The site considered here on ApaG, a protein from Nitrosomonas europaea, poses a problem of mixed chemistry. It is built largely from β-strands, with glycines and small aliphatic or hydroxyl-bearing residues set among acidic and basic ones. An antibody has to fit closely against this surface while making up for the water it strips from polar groups. All structures and binding effects described here are computed, and none has been measured.

The target sequence is: MENERKYSIKVEVRTIYLPDQSDPEAERYVFAYTITINNTGSVASQLVSRHWIITSGDGVTREVRGLGVVGEQPLLKPGETFEYTSGTAISSIAGSMKGSYQMVAEDGFHFSVEIPEFILSVPRVLH

The starting antibody Fv is: VH: QITLKESGPTLVKPTQTLTLTCTVSGFSPPIYEDHWIRQPPGKALEWLGVIWHQGRKLYNAAFMSRLTITKDNSKNQVVLTMNNMDPVDTATYYCAREVSGIGGLEYWGQGTLVTVSS VL: DIQMTQSPSSLSASVGDRVTITCKASQDISRSLAWYQQKPGKAPKLLIYDADRRYTGVPDRFSGSGYGTDFTFTISSLQPEDIATYFCQQGYDDAFTFGQGTKLEIK

Folding the sequences together gives this model.
Amino acid sequence: MENERKYSIKVEVRTIYLPDQSDPEAERYVFAYTITINNTGSVASQLVSRHWIITSGDGVTREVRGLGVVGEQPLLKPGETFEYTSGTAISSIAGSMKGSYQMVAEDGFHFSVEIPEFILSVPRVLH
Amino acid sequence: QITLKESGPTLVKPTQTLTLTCTVSGFSPPIYEDHWIRQPPGKALEWLGVIWHQGRKLYNAAFMSRLTITKDNSKNQVVLTMNNMDPVDTATYYCAREVSGIGGLEYWGQGTLVTVSS
Amino acid sequence: DIQMTQSPSSLSASVGDRVTITCKASQDISRSLAWYQQKPGKAPKLLIYDADRRYTGVPDRFSGSGYGTDFTFTISSLQPEDIATYFCQQGYDDAFTFGQGTKLEIK
């Protein structure tokens, strides 16, 4: 049995393009993203804030900072999972997101959880 | 297309409770946050509060003691309740909708004027 | 509480003029600034979000710029249908705040 990390959060992301909320003629492409956050560490930790970097296909970046996620600052006990869905809009048929969550453990330790870059792309489908 | 419409009384007496319902029509995926905003005649827009799809809320501190926002996702309704109305609360009340995290309200109801008088 | 100070409070200009309206935030709000147009008796319409991004269907003559605390909204060539009140709004911390508005009239 390997030693368990004290402060460890696993993040999974799923995305979906929302054609009914988008307007391609106005270069507005709306996506939903569903995040699953799992405390794989041994100390309960609270999500305090988020930081997103959103890059559109033309290379322009946009930053979003805010408290919590979907109006919540979940406290995750070891093994607990929190899942939420949120949205974003980009001006190209493809782009990406990356970011971080700012966490505080119940022992007062502050740490950051990186969210690796994930792709936002309009599926190739016949219209 | 998503559309929003406010409904409720247009005349309320002082001290009474106002209840307004925002009905959302059209397909509504769980990426939206719903806001209530009011505008006294001839004055600026005043943000009242927001409710997330999951039911979490945040209120303007100036109104939090008498303000409640609730949401029924099965009925596509967002309800504003404001207690102890006063003539200074006379305003047009709007519901509006934001794609989460954009910081801009892309859908607005037409608004409903609520007059508070004896 | 993030306060938005908008100027001028009213403005009169001729068709074809370049019009500029400013908004100042009481703290750094990054790019989290929106601009709205409101015609008499109507709900506001979103024109600009994220400081400089035009919303769906907004004509090219409308633009925004700024970062941090100082933001500018511009109409490059004023049209008769642009008579309205314009509002800025910060969206930085979920608790939205609006500027007091700028009433725009045609000479």

Numbering is sequential along each chain. Antibody residues carry the label VH or VL, and unlabelled residues belong to ApaG.

At the start, CDR-H1 lies against Leu18, Gln21, Ala32 and the strand from Thr85 to Gly87, which CDR-H3 also reaches. CDR-H2 covers the loop from Val70 to Glu72, while CDR-L2 meets residues including Arg28, Arg62 and Ser91. Each mutant is made from, and compared with, the current lead, initially this design.

The framework replacement VL Y49F leaves the prediction about level. The tyrosine only grazes Arg28, and phenylalanine has no lasting contact with the target. The hydroxyl seems to contribute little here, and tyrosine stays.

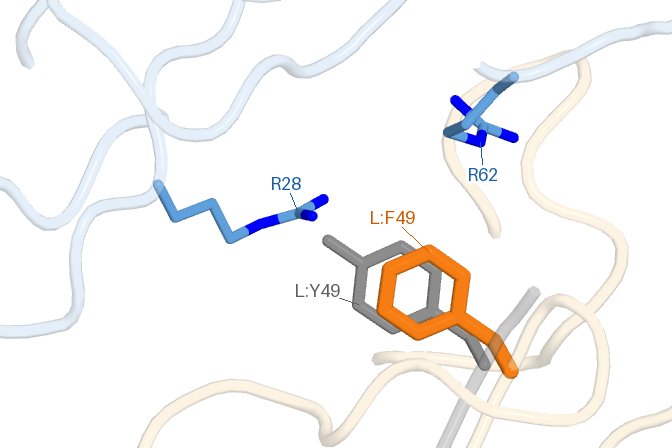
VL Y49F is shown with the old side chain in gray, the new one in orange, and target Arg28 and Arg62 in blue. Dashes in these pictures mark polar contacts in a single prediction; only those that persist from model to model count as bonds in the text.

VH Q54N, in CDR-H2, comes out ahead in the prediction. Glutamine rests against Val70, whereas asparagine hydrogen-bonds to the Val70 backbone and to Glu72. The shorter side chain probably places the amide better for this loop. Elsewhere, VL Arg53 gains a hydrogen bond to the Thr61 backbone, while VH Arg56 loses its packing against Gly71 and VL Asp50 its salt bridge with Arg62. This mutant becomes the current lead.

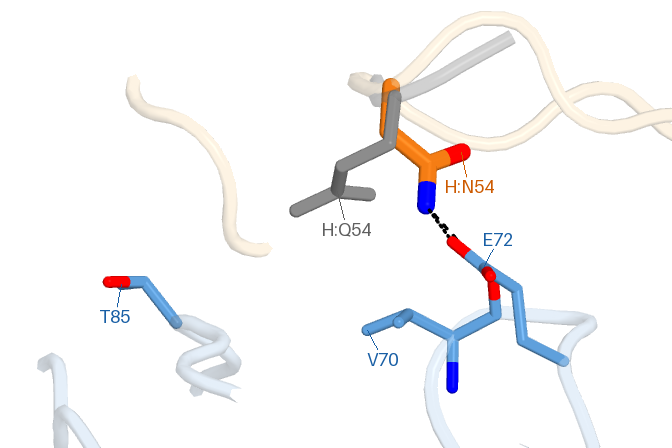
VH Q54N is shown with target Val70, Glu72 and Thr85.

With VL S32N, in CDR-L1, the modelled interface holds steady. Serine has no persistent partner, and asparagine merely brushes Val64 and Arg65. VH Arg56 meanwhile trades its hydrogen bond to the Gly71 backbone for a salt bridge with Glu72. The replacement is not kept.

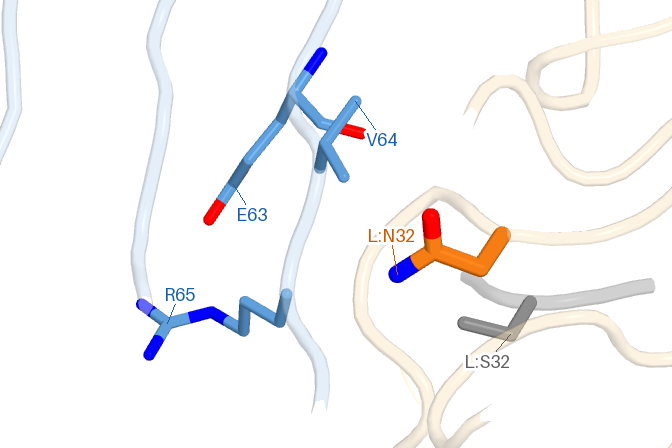
VL S32N appears beside target Glu63, Val64 and Arg65.

VH W52L is expected to hurt badly. The CDR-H2 tryptophan lies against Val70 and Gly71, where the absence of a glycine side chain can let a flat ring approach the backbone. Branched leucine may fit that surface poorly, but the mutant cannot be placed reliably on the target, so its contacts offer no explanation. Tryptophan is retained.

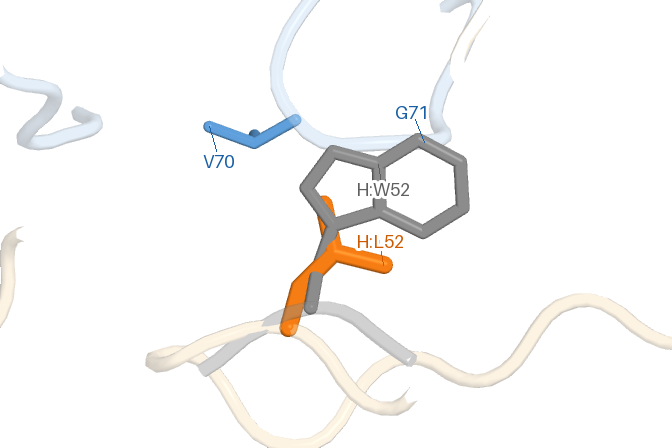
VH W52L is drawn with target Val70 and Gly71.

The modelled interface improves with VH R56V. In this CDR-H2 position, arginine hydrogen-bonds to the Gly71 backbone and leans on Glu72; valine simply sits against both residues. The pose also shifts. VH Phe27 exchanges a backbone hydrogen bond to Gln21 for packing against Asp20 and Gln21, and the VH Ile31 backbone now bonds to Gln21. VH Pro29 leaves Leu18, and VH Pro30 leaves Thr85. Removing a long side chain may let the antibody settle more comfortably. Valine is carried forward.

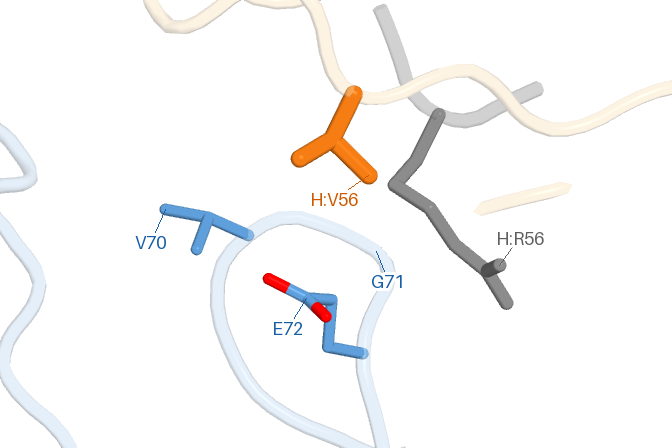
VH R56V is shown at the target loop of Val70, Gly71 and Glu72.

VH G101K, in CDR-H3, makes no appreciable difference to the prediction. Glycine skims Arg62, Gly87 and Thr88, while lysine lies along Gly87 and Thr88 and bonds to Arg62 through its own backbone. VH Pro30 gains contact with Leu18, and VH Ile102 with Arg28. These gains may be offset, since VH Ile31 parts from Thr85 and the main-chain hydrogen bond between VH Ser100 and Ala89 disappears. The current lead stands.

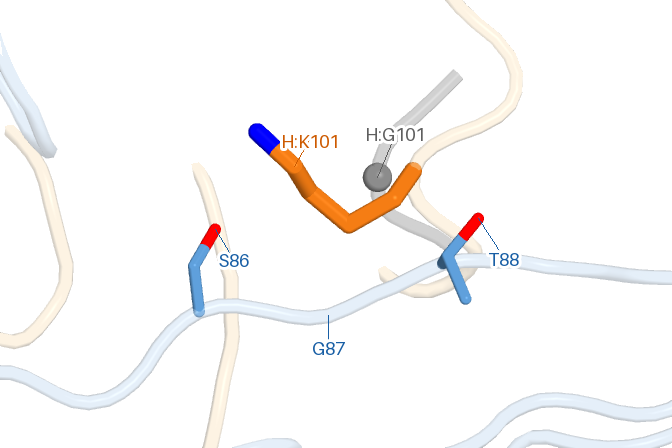
VH G101K appears with target Ser86, Gly87 and Thr88.

The VL S32Y mutant comes out far behind in the prediction. Where serine has no stable contact, tyrosine presses against Glu63 and Val64 and hydrogen-bonds to the Glu63 backbone. These added contacts do not explain the loss, although the ring may be too bulky to accommodate without cost. Serine stays.

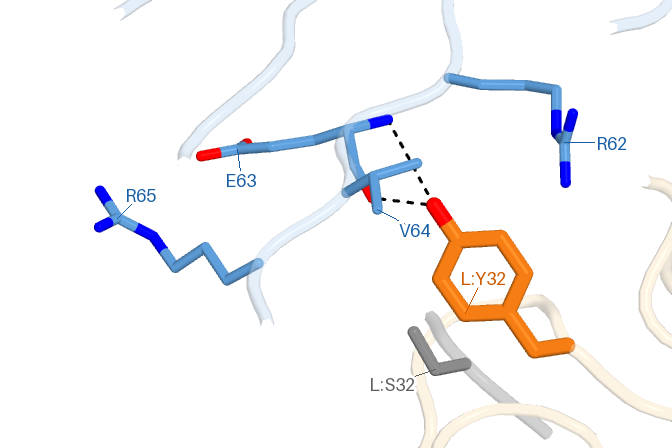
VL S32Y is drawn beside the target strand from Arg62 to Arg65.

VH G101F is expected to help. In place of glycine's glancing contacts, phenylalanine lies against Gly87 and Thr88. As with lysine, VH Ile31 loses Thr85 and VH Ser100 loses its main-chain bond to Ala89. A flat, nonpolar ring plausibly covers the strand at Gly87 well enough to outweigh those losses, where a flexible, charged chain only breaks even. Phenylalanine joins VH Asn54 and VH Val56 in the current lead.

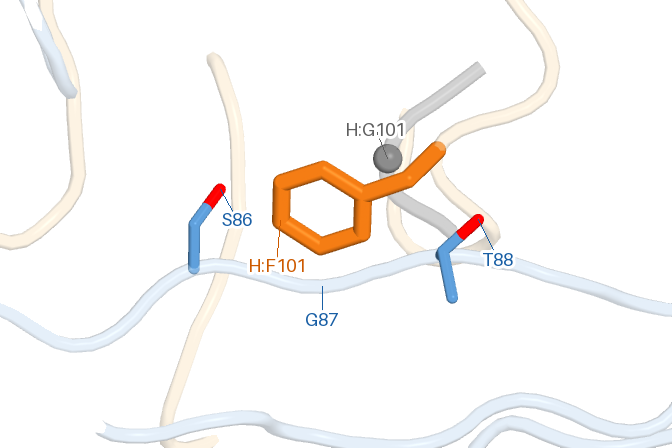
VH G101F is shown with target Ser86, Gly87 and Thr88.

In this new background, VL S32N again leaves the prediction essentially unchanged. Serine now lightly touches Arg62 and Glu63, and asparagine forms a hydrogen bond to the Glu63 backbone. That bond may do little more than replace one to water, and the mutant is set aside.

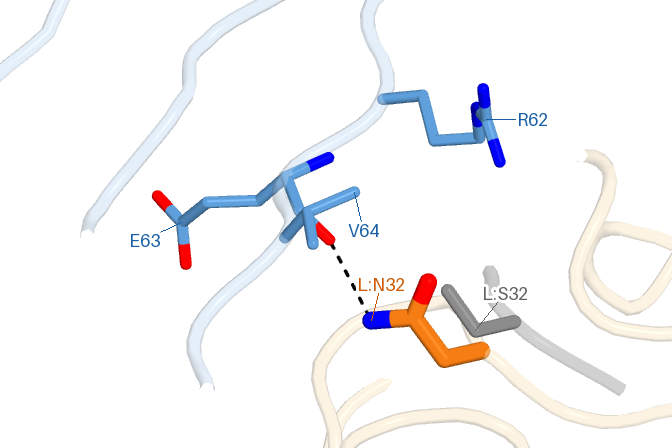
VL S32N appears with target Arg62, Glu63 and Val64.

VH W52N comes out about even with the current lead in the prediction. Tryptophan's packing against Val70 and Gly71 gives way to a faint contact with Val70. The contacts do not explain why asparagine is tolerated when leucine fares so poorly, and the two replacements are made in different backgrounds. Tryptophan stays, but its ring cannot be called indispensable.

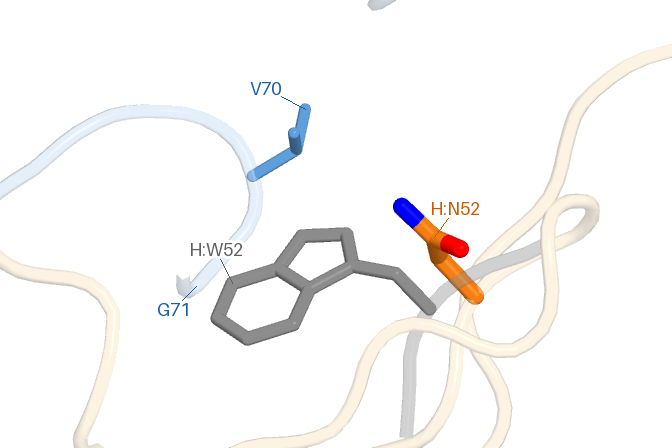
VH W52N is drawn with target Val70 and Gly71.

With VH F101Q, the modelled interface deteriorates sharply. Glutamine keeps the contact with Gly87 but loses Thr88, and VL Arg53 loses a salt bridge with Asp58. A likely cost is that a polar amide, with no hydrogen bond to the target, now occupies a place that suits a nonpolar ring. Phenylalanine is retained.

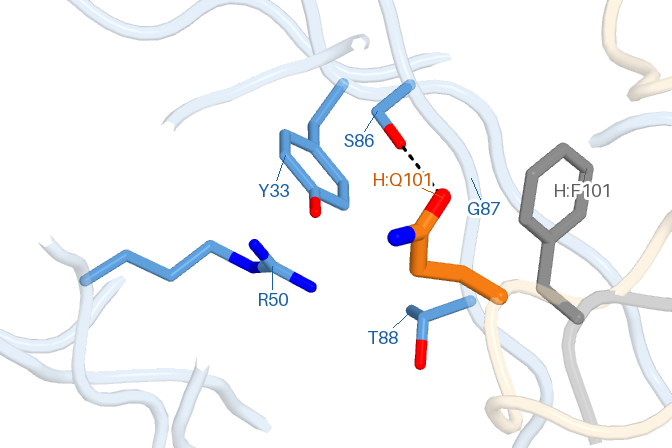
VH F101Q is shown among target Tyr33, Arg50, Ser86, Gly87 and Thr88.

The prediction puts VH V56G ahead. Valine's packing against Gly71 and Glu72 dwindles to a light touch along Val70 to Glu72, while VL Tyr92 gains contact with Glu63. The progression from arginine through valine to glycine suggests that room or backbone freedom here is worth more than direct contact. The glycine mutant becomes the current lead.

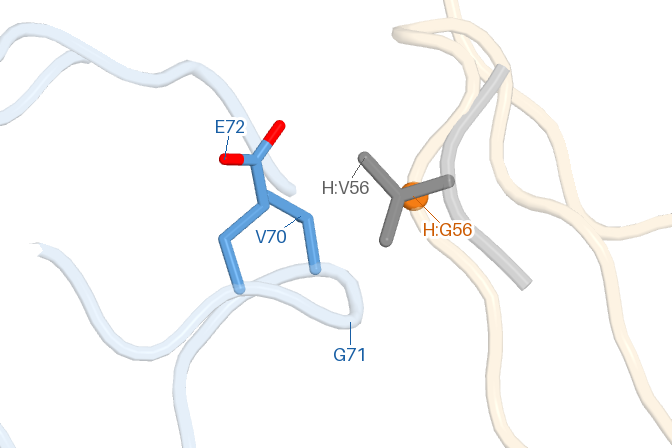
VH V56G appears beside target Val70, Gly71 and Glu72.

VH I31S, in CDR-H1, is expected to hurt. Isoleucine nestles against Leu18 and Ala32 and bonds to Gln21 through its backbone, whereas serine just reaches Thr85. Elsewhere, VH Ser100 and VL Arg53 gain hydrogen bonds to the backbones of Gln21 and Glu27, respectively, and VL Thr56 meets Asp23, but the salt bridge from VL Arg53 to Asp58 is lost. The new contacts apparently cannot make up for uncovering a hydrophobic patch. Isoleucine stays.

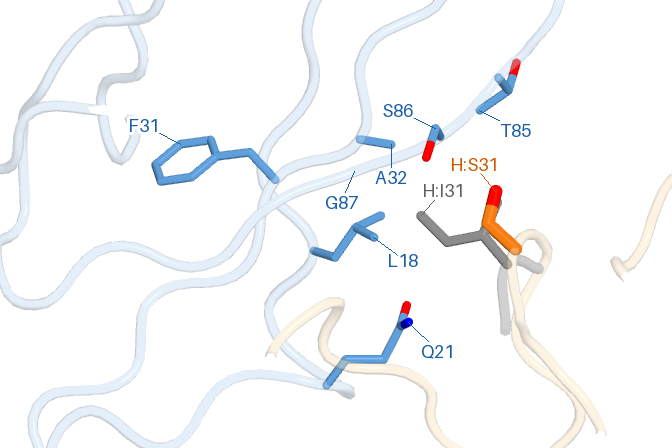
VH I31S is drawn with target residues including Leu18, Gln21, Ala32 and Thr85.

The modelled interface is neither better nor worse for VL Y92F, in CDR-L3. Either ring lies along Glu63, Val64 and Arg65, which suggests that the hydroxyl is dispensable. VL Arg53 adds packing against Ser91 without evident benefit, and the current lead is unchanged.

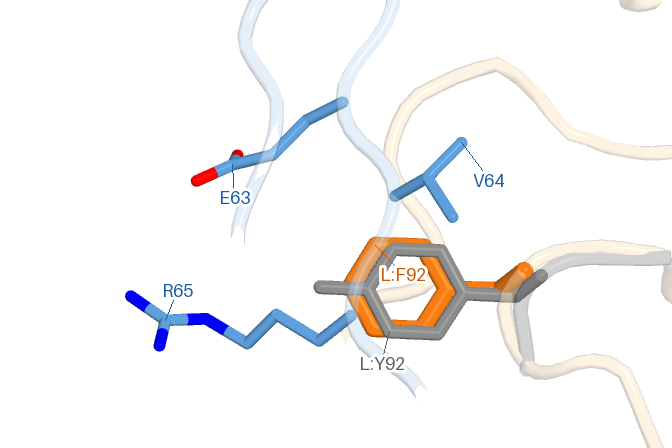
VL Y92F is shown along target Glu63, Val64 and Arg65.

VL S30V, in CDR-L1, is expected to have little effect. Valine preserves serine's packing against Glu63 but gives up the hydrogen bond to its backbone, and VL Tyr92 loses contact with Val64. The bond seems to be worth little on balance. The replacement is not adopted.

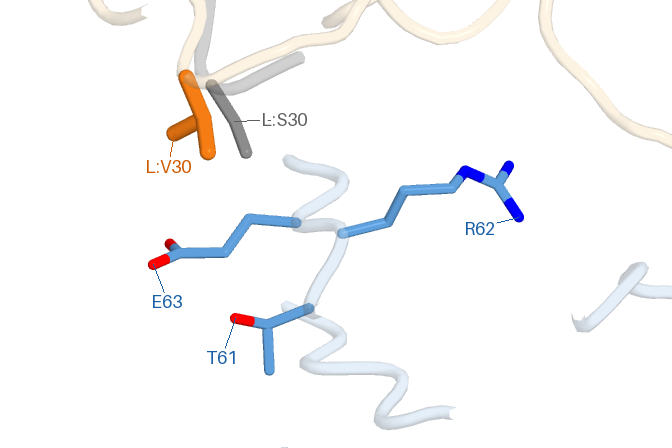
VL S30V appears with target Thr61, Arg62 and Glu63.

The CDR-H3 mutant VH I102Q draws roughly level in the prediction. Isoleucine rests on Arg28 and glutamine on Ala89 instead, while neighbouring VH Phe101 loses contact with Thr88. The position appears able to exchange one partner for another, and isoleucine remains.

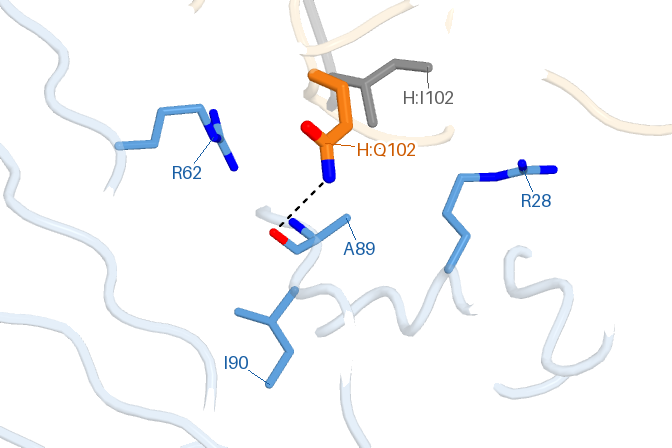
VH I102Q is drawn with target Arg28, Arg62, Ala89 and Ile90.

VH F101G, which restores the starting residue, comes out behind in the prediction. The ring's cover over Gly87 and Thr88 is lost, and the glycine backbone bonds to Arg62. VH Ile31 gains contact with Ser86 and Gly87, and VH Ser100 hydrogen-bonds to Ser86. However, VH Phe27 leaves Asp20 and Gln21, and VH Ile31 loses its backbone bond to Gln21. The rearranged neighbours seem an incomplete substitute for the ring, so phenylalanine is kept.

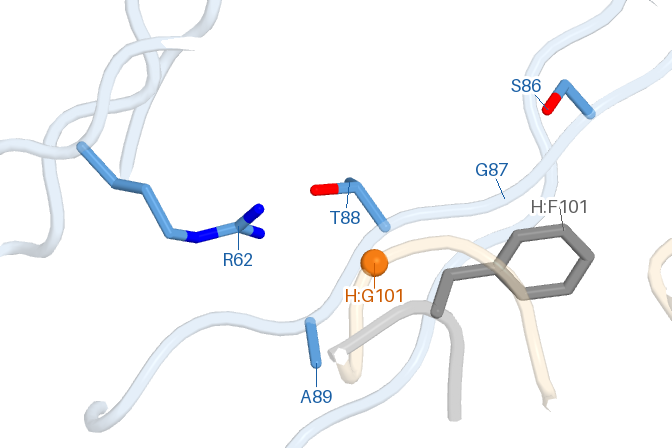
VH F101G is shown with target Arg62 and the strand from Ser86 to Ala89.

The best design overall carries VH Q54N, VH R56G (reached by way of valine) and VH G101F, with VL unchanged. It comes out far ahead of the starting antibody in the prediction, and its interface is modelled with confidence.

Its sequence is: VH: QITLKESGPTLVKPTQTLTLTCTVSGFSPPIYEDHWIRQPPGKALEWLGVIWHNGGKLYNAAFMSRLTITKDNSKNQVVLTMNNMDPVDTATYYCAREVSFIGGLEYWGQGTLVTVSS VL: DIQMTQSPSSLSASVGDRVTITCKASQDISRSLAWYQQKPGKAPKLLIYDADRRYTGVPDRFSGSGYGTDFTFTISSLQPEDIATYFCQQGYDDAFTFGQGTKLEIK

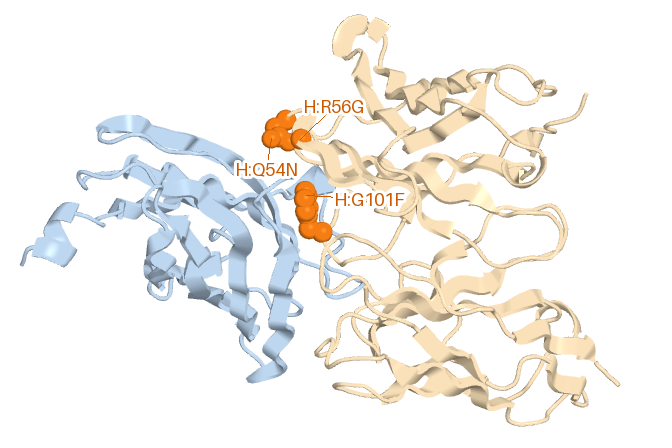
The whole final complex is shown with ApaG in pale blue, the antibody in pale orange, and the side chains that differ from the start as orange spheres.

Against this site, the predictions favor nonpolar cover for the small and hydrophobic residues in and beside the strands. Among the residues tried, that means phenylalanine at VH 101, over Gly87 and Thr88, and isoleucine at VH 31, against Leu18 and Ala32. At the loop from Val70 to Glu72, they favor a short hydrogen-bonding amide at VH 54 and minimal bulk at VH 56. Tryptophan at VH 52 covers the same loop, although asparagine does about as well in the background where it is tried.

Complementary charges surround these contacts in the final model: VL Asp50 pairs with Arg62, VL Arg53 with Glu27 and Asp58, and VL Asp94 with Arg50. No replacement tests those pairs directly. There is latitude at VL 30 and VH 102, and either tyrosine or phenylalanine serves at VL 49 and VL 92.

The predictions disfavor glutamine or glycine in place of the ring at VH 101, serine at VH 31, leucine at VH 52 and tyrosine at VL 32, where smaller polar residues are tolerated. They favor a side chain whose size and polarity suit the local surface, even when another would make more contact.